The target is diphthamide biosynthesis protein 3 from Bacillariophyta.

Target sequence: MSIYEEIEIEDMTFDPDELIYTYPCPCGDKFRITLEELWDGEDIAKCPSCTLRIAVIFDEEDLPELPPDEDEEEEEEPAEELQTKMQTLKESNRIKQATIQVAALFVQLELLQTMLFQHLVERWTTNCRGTRQ

Starting antibody Fv, numbered sequentially along each chain: VH: EVQLVESGGGLVQPGGSLRLSCAASGFKSKSGKMHWVRQAPGKGLEWVASIWLTTGDESYADSVKGRFTISADTSKNTAYLQMNSLRAEDTAVYYCARQRFVKIPSGFVGRIDYWGQGTLVTVSS VL: DIQMTQSPSSLSASVGDRVTITCRASQSIGNRLAWYQQKPGKAPKLLIYSASILASGVPSRFSGSRSGTDFTLTISSLQPEDFATYYCQQQFKSPSTFGQGTKVEIK

The two are predicted to dock like this:
């Protein structure tokens, strides 16, 4: 099975409620891979509407945590406390993913500032040359 | 109480078909991975197929590809194994098993800690 | 496919003996190895996951270890209820594969 593209996990969209990473597919649908699949060692995201696949590039140490296992027998912990722990964990995962996306935006902004500066320098040098023969 | 119960096994002729069911009860979570594992009489364990409950992504052993289809209906907490073009070598006890994740110091790891008691499939003339 | 070579195929032991079973992977699988116990007519029971971590409710006489691609299940002092067949399973790569099993019998 051939791989259409290799994608860094930071370029994928993460849904912290469903714990799913997605990326746009040429067919108009999205490639999908869950956090559970990533922790299980899977790195191929599949599109449900076509046969295309992408390879997801990631480090396990950077993956968000999975929520507490609801099927563990935990006596004496109130249900409301468990729900709060799950909500806090999901928000922490959102913050972790958002931080990665913000860092990527800062890199893009730095590249744009550099390109704008180089463009201004080129315009300045062209004006000086144009005023002489 | 958490429980997995297989059903649908029986005697079938070569070339025939059977559909196995794995009914899960007592599980709160609707996510995870379900497995079918078989064991021929007097032989070891052989992984057959698995399905991710959230995405429906399937995997198969080479010995059953094109003949067996795994599926799940999460609304009924039930996984299925459709077995077509059965052969004598498919004779086995078929177990369903559920994989869950547990936290460890290095992250998370899957473990297959819930198993049904199995259902016998005999393929014989 | 990853081959799991388990040895010995069978062994005879007395109550109180230290029993060692090995499983070798045909390639690196990290710590993604599980050990199961199976008694006749019963489903497998998980003993060890992640090569060395004891499953809930499993007696402390069971332990697992790894050296490279070699994995070891040890029963420090065999009990009457430990006479069974033991399997390793790699969970690193699909298709998942089991060792052929080790039968532990009464001497």

All structures and binding outcomes here are computed predictions, and none has been measured in an experiment.

## Mutant 1: heavy-chain R111K

R111K ranks about level with the starting design, which remains the template. In CDR-H3, R111 forms a salt bridge with target E72. Lysine keeps the positive charge and the bridge, although the pose shifts, so either basic side chain appears to suit this acidic spot.

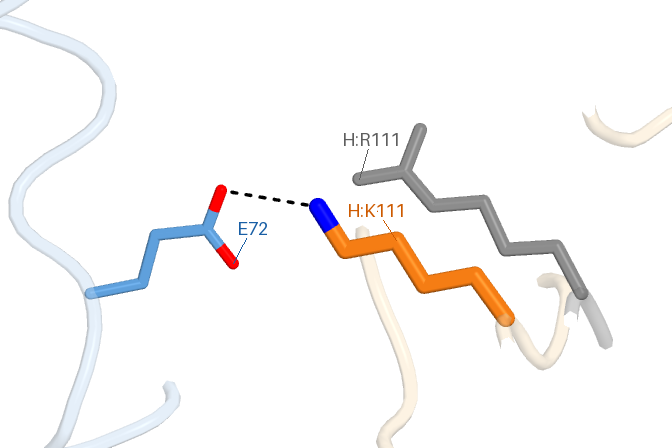
Heavy-chain R111K beside target E72, with the old side chain in gray, the new one in orange and target residues in blue. Dashes in these pictures mark polar contacts in a single prediction; some don't hold up in repeat predictions, and the text doesn't count them.

## Mutant 2: heavy-chain F108Y

With F108Y the ranking is essentially unchanged, and the template stays. F108, in CDR-H3, rests against target W39, E65 and L66. Tyrosine preserves that packing and adds a hydrogen bond to the L66 backbone. The binder also moves, and heavy-chain W52 gains a hydrogen bond to target E42. The added bonds bring no clear benefit, perhaps because they do little more than replace bonds to water.

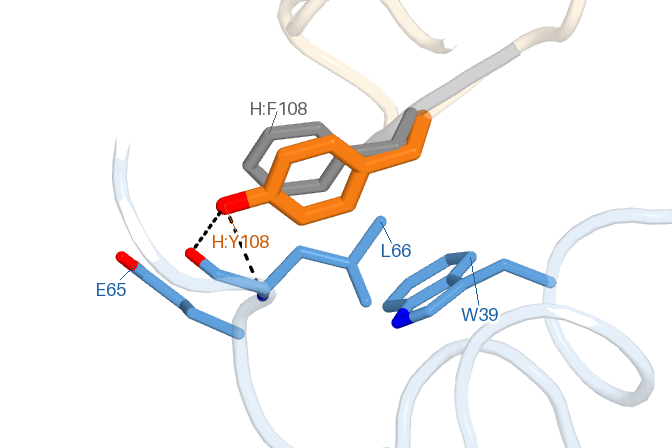
Heavy-chain F108Y with target W39, E65 and L66, the old binder overlaid on the new pose.

## Mutant 3: heavy-chain K103M

K103M ranks far lower than the template and is dropped. K103 in CDR-H3 pairs with target E65 through a salt bridge, which uncharged methionine cannot form. The mutant yields no reliable pose, however, so there are no new contacts to examine, and the size of the drop cannot safely be assigned to that bridge.

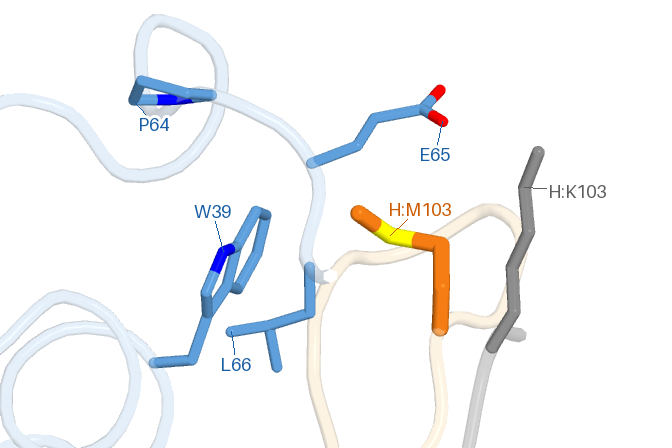
Heavy-chain K103M, placed on the earlier design's pose, with target W39, P64, E65 and L66.

## Mutant 4: heavy-chain F108H

F108H ranks higher and becomes the template. In an adjusted pose, histidine lies against target W39, E65 and L66 as phenylalanine did, while hydrogen bonding to both E65 and the L66 backbone. Tyrosine also reached that backbone without a gain. The likely advantage is therefore the bond to E65, made by a compact polar ring that still supplies a flat packing surface.

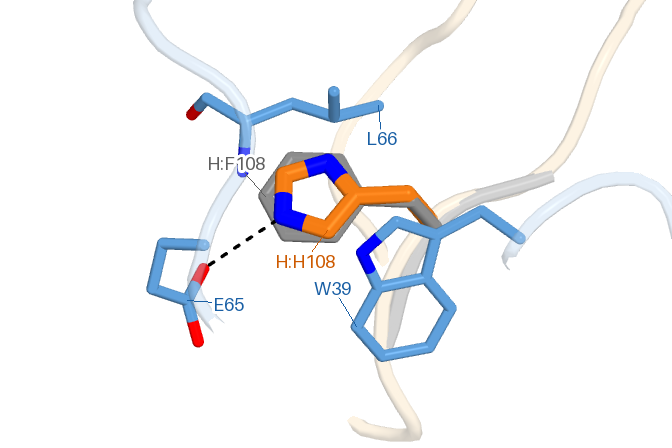
Heavy-chain F108H with target W39, E65 and L66, the old binder overlaid on the new pose.

## Mutant 5: heavy-chain G26D

The G26D mutant ranks lower, so the edit is not kept. Position 26 in CDR-H1 only grazes target D71, whether it is glycine or aspartate. The losses come elsewhere as the pose changes: heavy-chain K28 leaves target E70, S31 loses its hydrogen bond to target E36, and T54 comes away from target T34. A negative charge near this acidic stretch may be repelled, or the loop may need glycine's flexibility.

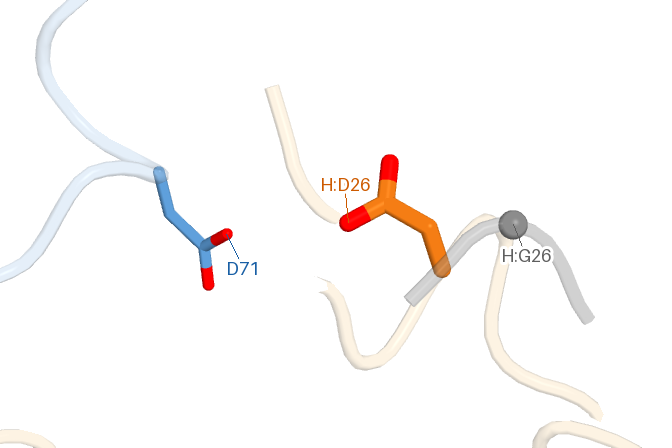
Heavy-chain G26D beside target D71.

## Mutant 6: heavy-chain H108L

H108L ranks far lower, and histidine stays. Leucine still packs against target W39 and L66 and now reaches E36, but it gives up the E65 contact and the hydrogen bonding. In the shifted pose, heavy-chain T55 and D57 gain contacts with target E37 and K46, respectively. Meanwhile, heavy-chain K28 loses its packing on target E70, Q99 its hydrogen bond to target D40, and R100 its salt bridge to target D69.

Phenylalanine makes no side-chain hydrogen bonds either, yet it ranked only plainly below histidine. This suggests that a flat ring matters here as well as polarity.

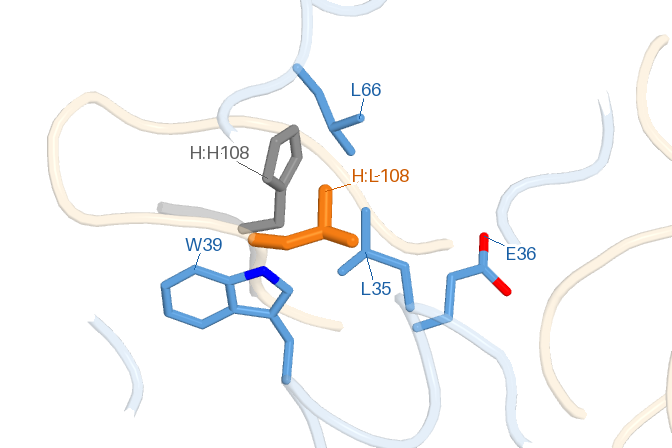
Heavy-chain H108L with target L35, E36, W39 and L66, the old binder overlaid on the new pose.

## Mutant 7: heavy-chain K103P

K103P ranks about the same as the template and is not adopted. The salt bridge to target E65 disappears, the pose moves, and proline finds no lasting contact. The bridge thus looks dispensable, at least with heavy-chain H108 now bonding to E65. Methionine was tried before H108 was present, so the contrast could reflect either the template or proline's effect on loop shape. The contacts do not settle which.

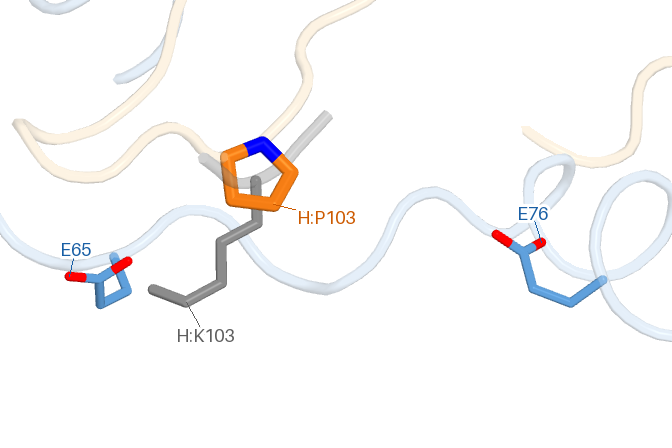
Heavy-chain K103P with target E65 and E76.

## Mutant 8: heavy-chain K28Y

A lower rank follows K28Y, leaving the template unchanged. K28 in CDR-H1 lies along target E70 and makes a backbone hydrogen bond with D71, whereas tyrosine only brushes those residues. As the binder repositions, heavy-chain T54 trades its packing on target T34 for a hydrogen bond to E36, and heavy-chain D57 gains a salt bridge with target R32. These gains apparently do not compensate. A flexible, positive side chain probably fits this acidic segment better than a bulky neutral ring.

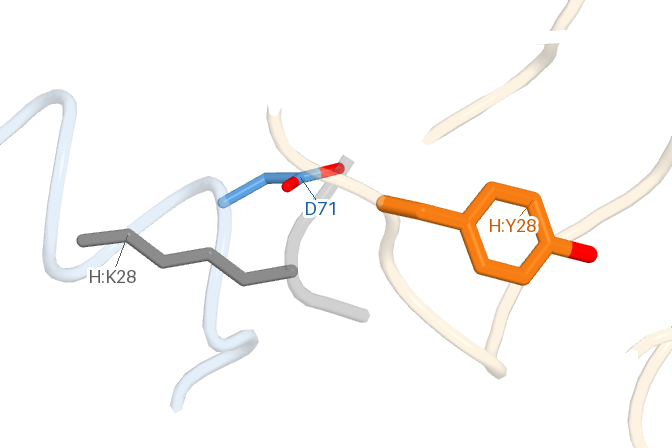
Heavy-chain K28Y near target D71, the old binder overlaid on the new pose.

## Mutant 9: heavy-chain T55L

T55L ranks higher and joins H108 in the template. T55, in CDR-H2, makes a backbone hydrogen bond with target R32. With leucine the pose shifts, and that bond gives way to packing along the target strand at R32, I33 and T34. The larger nonpolar side chain plausibly covers enough of this surface to outweigh the lost bond.

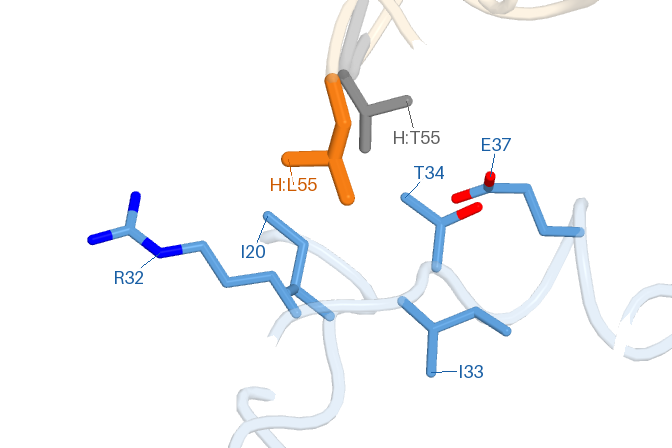
Heavy-chain T55L with target I20, R32, I33, T34 and E37, the old binder overlaid on the new pose.

## Mutant 10: heavy-chain K33S

K33S ranks lower and is set aside. K33 in CDR-H1 forms a salt bridge with D40 on a target helix. Serine, short and neutral, holds no consistent contact in the altered pose. Lysine's reach and charge both seem useful here.

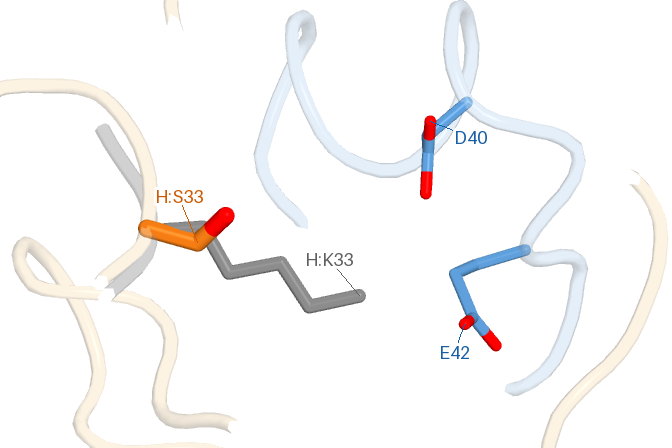
Heavy-chain K33S with target D40 and E42.

## Mutant 11: heavy-chain D57S

D57S leaves the ranking about where it was, so the template keeps aspartate. D57 in CDR-H2 presses against target E37, bringing like charges together. Serine removes that pairing but, with the pose shifted, only skims target E37 and K46. Relief from repulsion may be offset by lost packing.

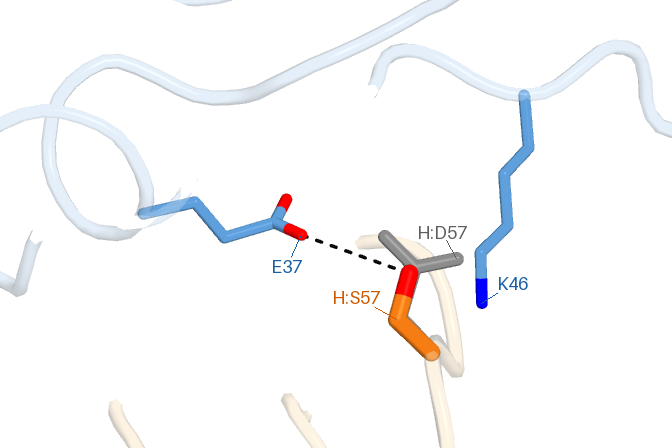
Heavy-chain D57S with target E37 and K46.

## Mutant 12: heavy-chain S31R

The S31R mutant ranks alongside the template and is not carried forward. S31 in CDR-H1 hydrogen bonds to target E36. In a changed pose, arginine instead packs against target L19 and E36 and bonds to the P67 backbone. It forms no salt bridge despite the nearby acids, and the exchange of contacts appears roughly even.

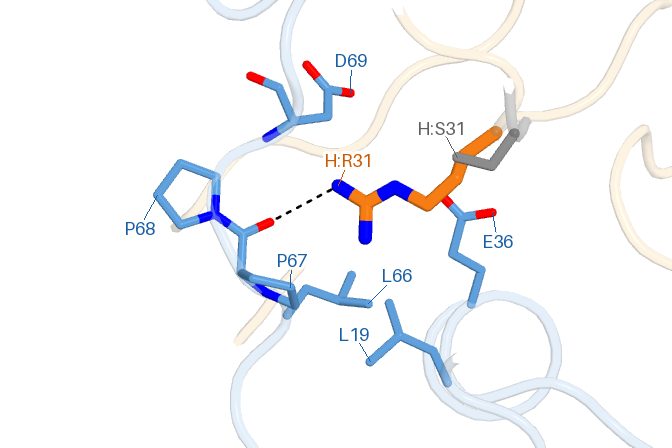
Heavy-chain S31R with target L19, E36, L66, P67, P68 and D69.

## Mutant 13: heavy-chain R111K

On the template carrying L55 and H108, R111K again ranks neither higher nor lower, and arginine stays. This time the pose shifts so that lysine only just reaches target E72, and the salt bridge is lost. That bridge probably contributes little to predicted binding.

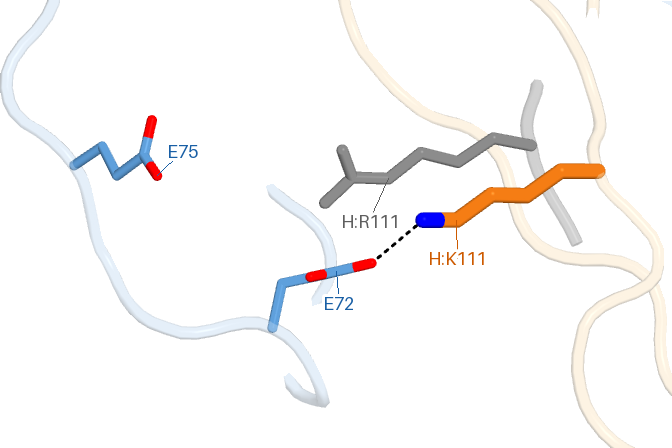
Heavy-chain R111K with target E72 and E75.

## Mutant 14: light-chain A55Q

A55Q makes no real difference to the ranking and is left out. Neither alanine nor glutamine at this CDR-L2 position keeps a stable contact with the target. The pose moves, but the longer polar side chain seems to have no partner to engage.

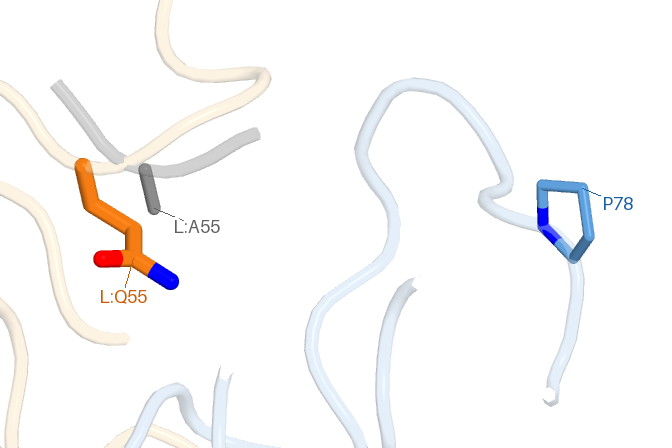
Light-chain A55Q with target P78.

## Final design

The best design is mutant 9, which carries heavy-chain T55L+F108H. It ranks far higher than the start, and its interface is predicted with confidence.

Final sequence: VH: EVQLVESGGGLVQPGGSLRLSCAASGFKSKSGKMHWVRQAPGKGLEWVASIWLTLGDESYADSVKGRFTISADTSKNTAYLQMNSLRAEDTAVYYCARQRFVKIPSGHVGRIDYWGQGTLVTVSS VL: DIQMTQSPSSLSASVGDRVTITCRASQSIGNRLAWYQQKPGKAPKLLIYSASILASGVPSRFSGSRSGTDFTLTISSLQPEDFATYYCQQQFKSPSTFGQGTKVEIK

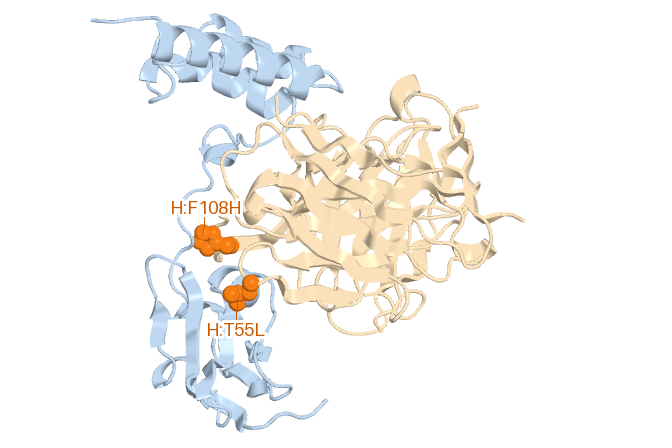
The whole final complex, with the target in pale blue, the binder in pale orange and side chains that differ from the start as orange spheres.

## What the target wants

The predictions favor a binder that combines positive and polar groups for the target's acidic surface with well-fitted packing. On the heavy chain, they favor a small polar ring at 108, where histidine meets target W39, E65 and L66, and a nonpolar side chain such as leucine at 55, against the R32 to T34 strand. Lysine is preferred at heavy-chain 33, facing target D40, and at 28, beside target E70 and D71.

Heavy-chain W52 and F101 pack against the target helix spanning E36 to D40. Heavy-chain Q99 and light-chain R32 also engage target D40, while heavy-chain R100 pairs with target D69. These positions were not varied, so their importance is inferred from contacts alone.

Heavy-chain 31, 57 and 111 and light-chain 55 tolerate the edits tried, without gain. The heavy-chain edits to avoid are leucine at 108, aspartate at 26, tyrosine at 28, serine at 33 and, at least alongside F108, methionine at 103. Extra contacts alone do not reliably raise the ranking, and the edits the predictions favor improve local fit while keeping the main contacts around them.